# Changing a minibinder against an Actinomadura DUF7574 protein

The target was a DUF7574 domain-containing protein from Actinomadura.

Target sequence: MGYSNPDIYYNPEKFGLEIVGELEFLGGYEFDTFVVYREVDTGRLGYAEDYGCSCKSPFEDFKAEDITFAERWGIIEEARKEFNSRSEFYRECTEIDLVNLIDKVVNA

Starting minibinder: LSPVVRAQAARLSPEDRELFLEALREQGREPVWERVAAKGASEAELAAVAQHDIERYRKYRRRRGLAQ

Co-folded model of the target and the binder:
């Protein structure tokens, strides 16, 4: 049985966090992931991102201090920037996936 | 290294080139690069991916305590 340190992506509850939603720009054995979090005790919203391949665990060793907290509409604007900064030749997700994340942030 | 990656590396400053190539190795980005190029991305679009990879790799190094 293997052991790993907790992180905010696989163990959000250990940091008092809930995942609101995420946007995965790649697929298969690569990842480029933008995640929106909600702090359970306060309702604060924030985001974090990581990228890589199967050579490492996504969000390895990420802690709550790695989250950028912002107002709801600021998180929506950041999600739009993250989506639009990547061309259609890069992203394997679609605008529907972006809209779905935005809906989750609006209702968080 | 694939020809498209070598061409992009040649356009970068020595410092940026080193970061770009290190990110390719450490973050496993070469297959992504090859796929994006194969889909028909322009040189400008490929340069944007490289700059984004360099920028994020700098952040990654800072988080890991490897900043220069």
């Amino acid at each position: 049985m293997g052991y790993s340190n907790p992180d905010i992506y696989y163990n959000p509850e250990k940091f008092g966090l809930e995942i609101v939603g995420e946007l995965e720009f790649l697929g298969g054995y690569e990842f480029d992931t933008f995640v929106v979090y909600r702090e359970v005790d306060t309702g604060r919203l924030g985001y974090a991102e990581d990228y890589g391949c199967s050579c490492k665990s996504p969000f390895e060793d990420f802690k709550a201090e790695d989250i950028t907290f912002a107002e709801r509409w600021g998180i929506i604007e950041e999600a739009r920037k993250e989506f639009n900064s990547r061309s259609e030749f890069y992203r394997e997700c679609t605008e529907i996936d972006l809209v779905n994340l935005i809906d989750k942030v609006v209702n968080a | 290294l694939s020809p498209v990656v070598r061409a992009q590396a040649a356009r970068l400053s020595p410092e940026d080139r080193e970061l770009f190539l290190e990110a390719l190795r450490e973050q496993g980005r070469e297959p992504v690069w090859e796929r994006v190029a194969a889909k028909g991305a322009s040189e400008a679009e490929l340069a944007a991916v490289a700059q984004h990879d360099i920028e994020r790799y700098r952040k990654y190094r800072r988080r890991r305590g490897l900043a220069q």

All structures and binding outcomes here were computed, not measured.

## 1. Q27R + E45H

Predicted affinity improved with Q27R + E45H. In binder helix 2, Arg27 kept the glutamine's packing against target Tyr51 and its backbone pairing with Cys53. It traded a hydrogen bond to target Lys56 for a salt bridge with Asp50 and a hydrogen bond to the Tyr51 backbone. In helix 4, His45 lay against target Phe89, as the glutamate had. The new charge pair looked the likelier cause, but the changes came together, and both entered the parent sequence.

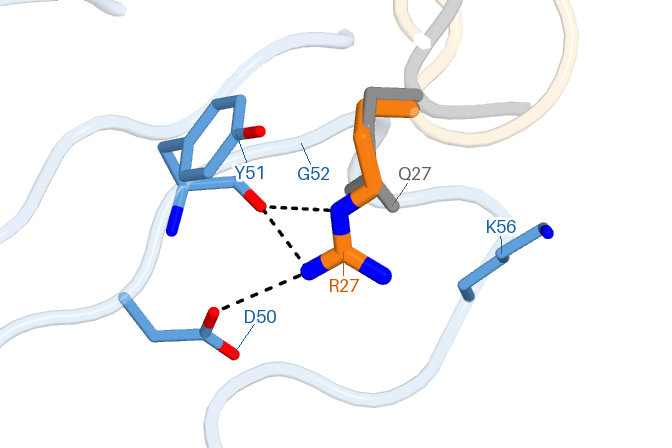
Q27R near target Asp50, Tyr51 and Lys56, with the old side chain gray, the new one orange and target residues blue. The close-ups each come from a single predicted structure, whose polar contacts are dashed; the text goes by what most predictions agree on, which may be fewer bonds.

## 2. A23I

The A23I change seemed to help predicted binding. Ala23, in binder helix 2, had made no lasting contact, whereas isoleucine just reached target Tyr51, perhaps giving the ring some hydrophobic cover. Contacts also shifted elsewhere: binder Asp53 replaced Tyr57 in hydrogen bonding to that tyrosine, and binder Arg63 and Arg64 lost contacts with target Phe62 and Asp61, respectively. The change was kept.

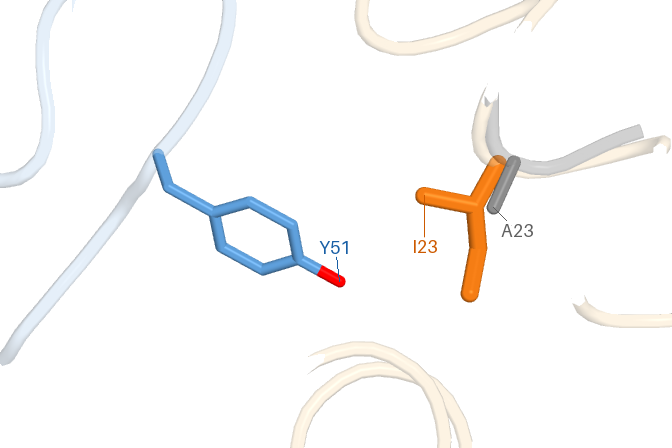
A23I beside target Tyr51.

## 3. E26D + D53Y

Basically, E26D + D53Y pushed predicted binding sharply downward. In the parent sequence, Glu26 in helix 2 had grazed target Lys56, while Asp53 in helix 4 had rested against target Tyr51. The new design could not be placed reliably, leaving no contacts to compare. Crowding by the bulky tyrosine was one possible explanation. Neither change was retained.

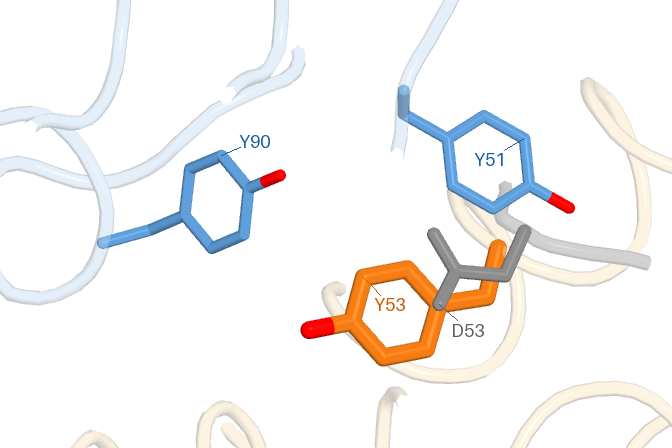
D53Y with target Tyr51 and Tyr90.

## 4. K39Y + R64L

Applied to the parent sequence, K39Y + R64L strongly disfavored modelled binding. Binder Lys39, in helix 3, had touched target Phe89 and paired with Glu92. Binder Arg64, in helix 4, had paired with target Asp66 and hydrogen bonded to the Asp61 backbone. No dependable complex emerged for this design. Removing positive charges that faced acidic residues plausibly hurt, though neither change could be blamed alone, and both were dropped.

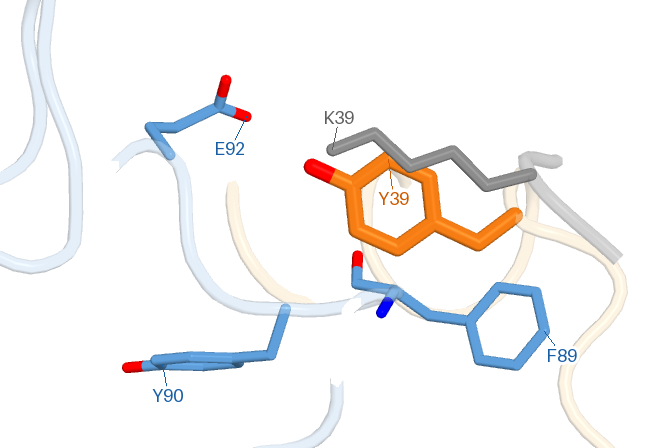
K39Y laid onto the earlier design's pose, near target Phe89, Tyr90 and Glu92.

## 5. D53F

With D53F engineered in, the binder was predicted to be a much looser partner. The phenylalanine met target Tyr90, giving up the aspartate's packing and backbone hydrogen bond with target Tyr51. Binder Arg29 lost its hold on that same Tyr90 and turned to target backbone groups, while binder Arg27 lost its pairing with target Cys53. The added ring apparently disrupted more than it contributed, so Asp53 stayed.

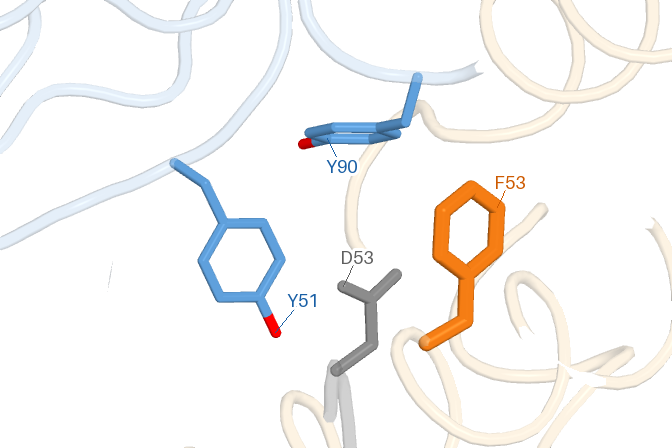
D53F with target Tyr51 and Tyr90.

## 6. Y57E

For Y57E, computed affinity improved. Tyr57, in binder helix 4, had only skimmed target Tyr51, but glutamate hydrogen bonded to it, and a carboxylate is a good acceptor for a tyrosine hydroxyl. Binder Ile23 also settled against that ring. These gains seemingly outweighed the packing lost by binder Asp53 on target Tyr51 and binder Val32 on target Leu26. Glu57 joined the parent sequence.

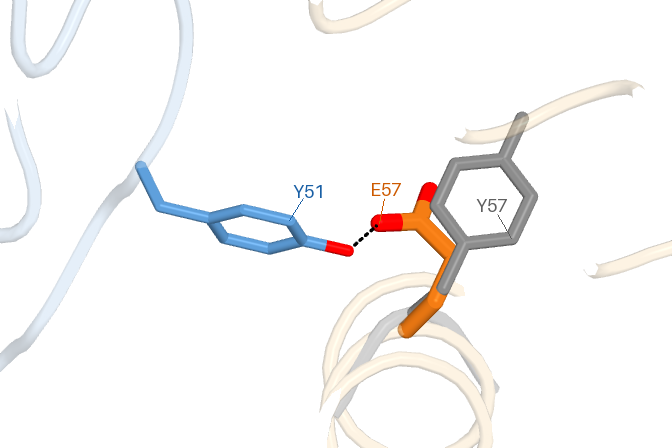
Y57E beside target Tyr51.

## 7. R63E + R64M

The R63E + R64M changes seemed to hurt predicted binding badly. Both arginines, late in binder helix 4, had contacted target Asp66. Glu63 found no stable partner, and Met64 only brushed that aspartate, losing the salt bridge and the hydrogen bond to the target Asp61 backbone. Turning this end of the helix less positive probably suited the acidic patch poorly. The pair was discarded.

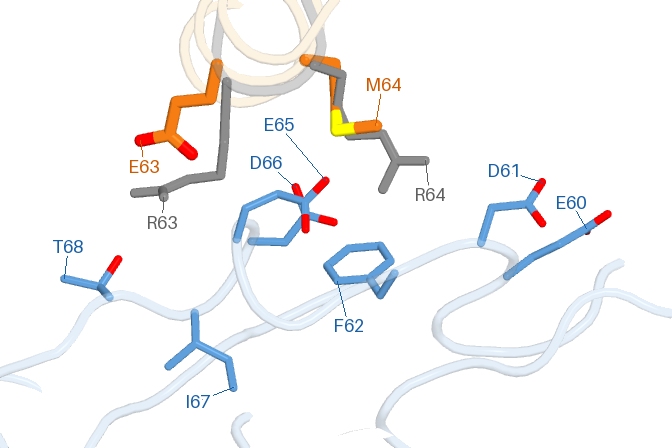
R63E + R64M near target Asp61, Phe62 and Asp66.

## 8. D53E + R63K

D53E + R63K drove modelled binding far downward, although both changes preserved charge. Binder Glu53 lightly touched target Tyr51 and Tyr90, and binder Lys63 hydrogen bonded to target Thr68 and the Asp66 backbone. Meanwhile, binder Ile23 and Arg29 lost their packing on target Tyr51 and Tyr90, respectively. The Arg29 shift resembled that with D53F, hinting that position 53 had little spare room, though the lysine could also have contributed. Neither was kept.

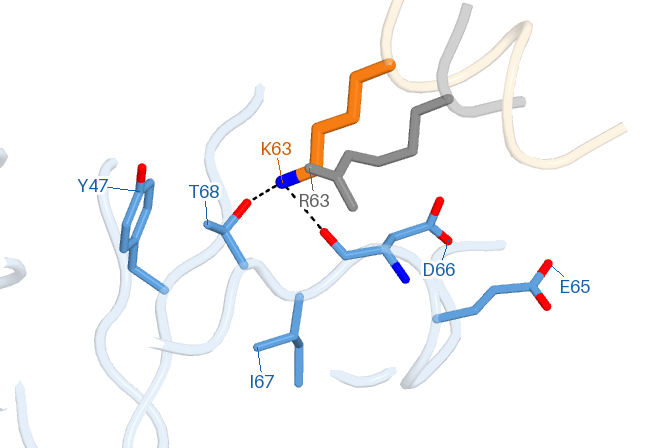
R63K near target Glu65, Asp66 and Thr68.

## 9. R27Q

In the parent sequence, R27Q heavily disfavored predicted binding. Glutamine recovered its hydrogen bond to target Lys56 but lost the Asp50 salt bridge and the bond to the Tyr51 backbone. This reversal isolated binder position 27 and supported a real contribution from arginine in the first design. Arg27 stayed.

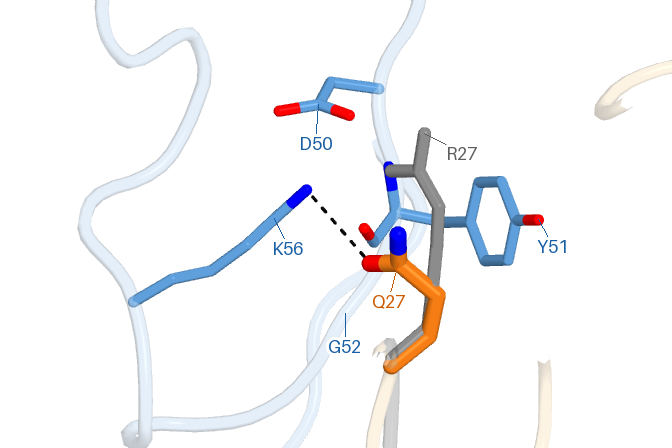
R27Q near target Asp50, Tyr51 and Lys56.

## 10. E26D + V49L

With E26D + V49L, the target was expected to find the binder a tighter partner. The shorter Asp26 gave up a faint contact with target Lys56. Leu49, in binder helix 4, sat against target Tyr90 as valine had, and may have filled that space better, but the contacts did not settle the cause. Both changes were carried forward. Tolerance of Asp26 here also made D53Y the likelier problem in the third design.

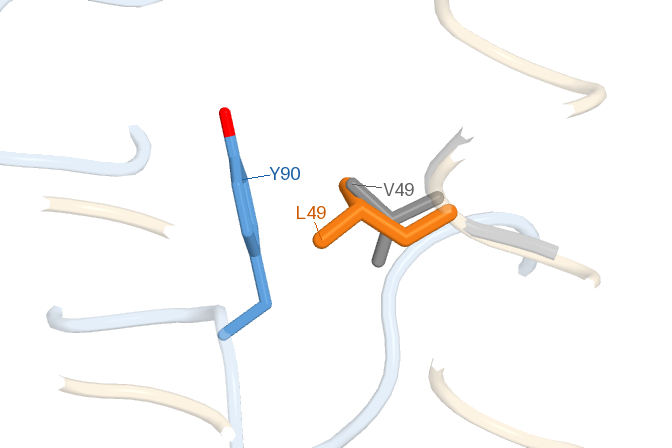
V49L beside target Tyr90.

## 11. H45F

Predicted affinity was severely compromised by H45F. Binder His45 had nestled against target Ser87 and Phe89, and with phenylalanine no trustworthy binding arrangement was found. Since glutamate and histidine had both been accommodated, the site may have preferred a polar side chain. His45 remained.

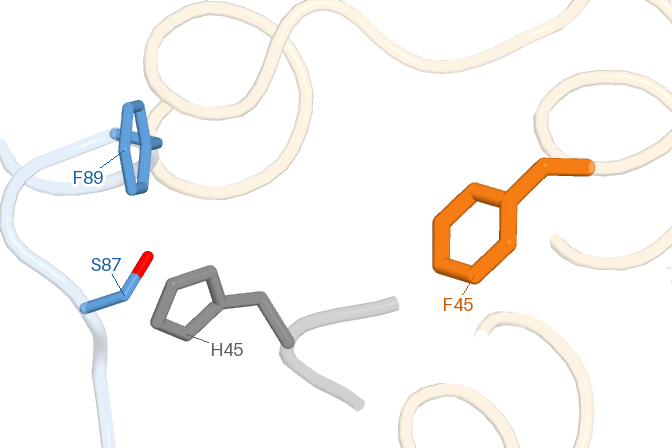
H45F laid onto the earlier design's pose, beside target Ser87 and Phe89.

## 12. R63Q

The R63Q change seemed to do little to computed binding. Binder Arg63 had formed a salt bridge with target Asp66, while glutamine merely grazed target Thr68. Binder Arg64 also paired with that aspartate, which may have made the loss affordable. The parent sequence was left alone.

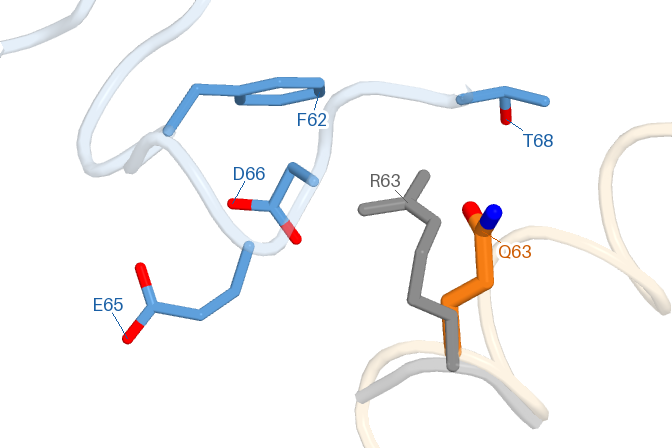
R63Q near target Phe62, Asp66 and Thr68.

## 13. R27Q

Tried on the newer parent sequence, R27Q pushed predicted binding downward, though less steeply than before. It again exchanged the target Asp50 salt bridge and Tyr51 backbone bond for a hydrogen bond to Lys56, apparently a poor trade in either background. Arginine was retained.

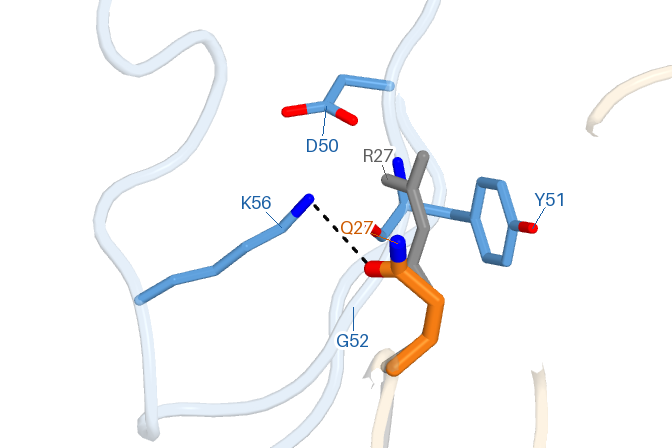
R27Q with target Asp50, Tyr51, Gly52 and Lys56.

## 14. R63Q + R64L

Applied together, R63Q + R64L greatly disfavored modelled binding. Neither new side chain could form a salt bridge with target Asp66, and leucine lacked the arginine's packing against target Phe62. Binder His52 also lost its hydrogen bond to target Glu82. Because R63Q alone had been neutral, the loss pointed to R64L, or to removing both charges at once. Both arginines stayed.

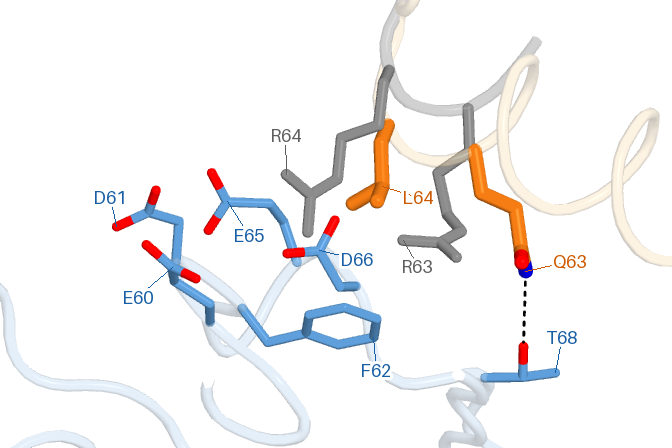
R63Q + R64L near target Phe62, Asp66 and Thr68.

## 15. G40I

With G40I built in, the binder was predicted to be a looser partner. Gly40, in the loop between helices 3 and 4, had lightly touched target Phe89, but isoleucine made no lasting contact. Binder Ala41 came away from that ring, and binder Arg35 lost its salt bridge with target Glu92. A branched residue may have distorted a turn that relied on glycine's flexibility. The change was dropped.

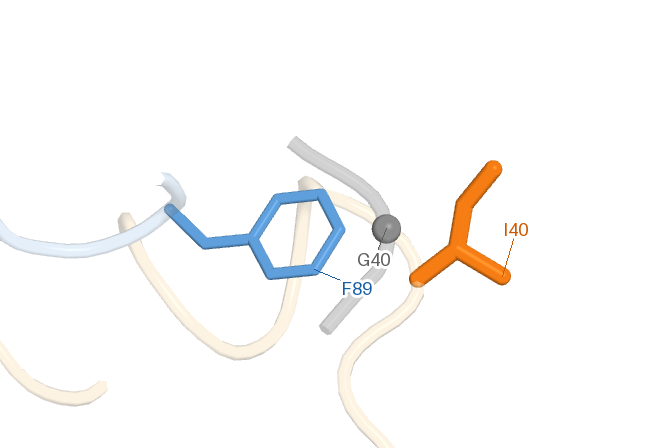
G40I near target Phe89.

## 16. G28L

Computed affinity was essentially unaltered by G28L. In the loop after binder helix 2, leucine rested against target Cys53, which glycine had scarcely reached, and binder Lys39 gained a salt bridge with target Glu92. The contacts did not explain why these additions brought no benefit. Gly28 stayed.

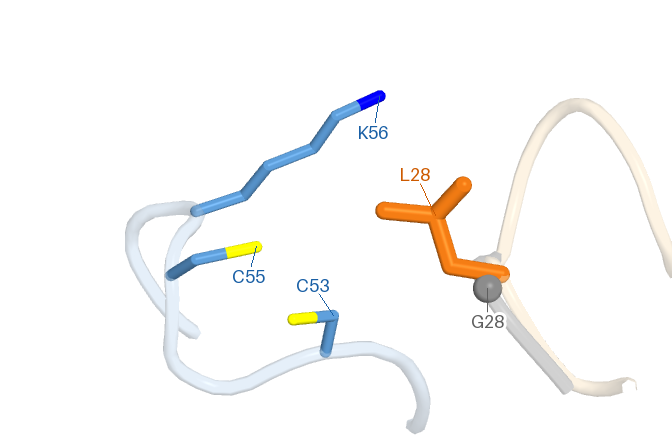
G28L near target Cys53, Cys55 and Lys56.

## 17. V32K

The V32K change seemed to hurt predicted binding a great deal. In binder helix 3, lysine kept valine's packing against target Glu30 and Tyr90, and added contact with Leu26, a hydrogen bond to the Tyr90 backbone and a salt bridge with Glu92. However, binder Arg35 lost its own bridge to that glutamate. Competition for the partner, plus the cost of partly burying a charge, may have outweighed the gains. Val32 remained.

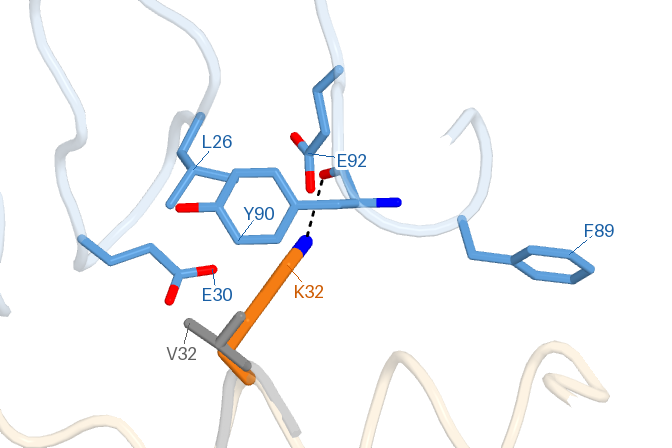
V32K among target Leu26, Glu30, Tyr90 and Glu92.

## What the predictions favored

The best was design 10, carrying A23I + E26D + Q27R + E45H + V49L + Y57E. It was predicted to bind far better than the start, with a confidently modelled interface.

Final sequence: LSPVVRAQAARLSPEDRELFLEILRDRGREPVWERVAAKGASEAHLAALAQHDIERERKYRRRRGLAQ

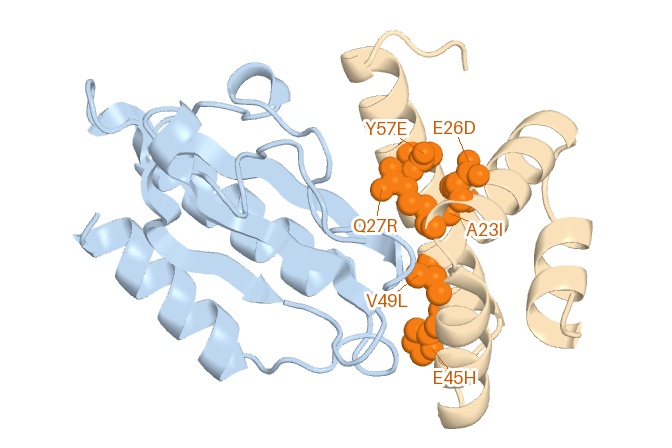
The final complex, with the target pale blue, the binder pale orange and side chains that differ from the start as orange spheres.

The predictions favored a binder that surrounded the target's aromatic residues. Target Tyr51 took hydrophobic packing from binder Ile23 and a hydrogen bond with Glu57. Target Phe89 and Tyr90 were covered by the binder's aliphatic Val32, Val36, Ala41 and Leu49 and its polar His45, while binder Arg29 spanned both tyrosines.

Around that core, they favored arginines facing acidic residues: binder Arg27 to target Asp50, Arg35 to Glu30 and Glu92, Arg56 to Asp32, and Arg64 to Asp66. Binder position 63 tolerated glutamine while Arg64 remained.

The binder changes they argued against were enlarging Asp53, returning to glutamine at 27, placing lysine at 32, isoleucine at 40 or phenylalanine at 45, and stripping the positive charge from the end of helix 4.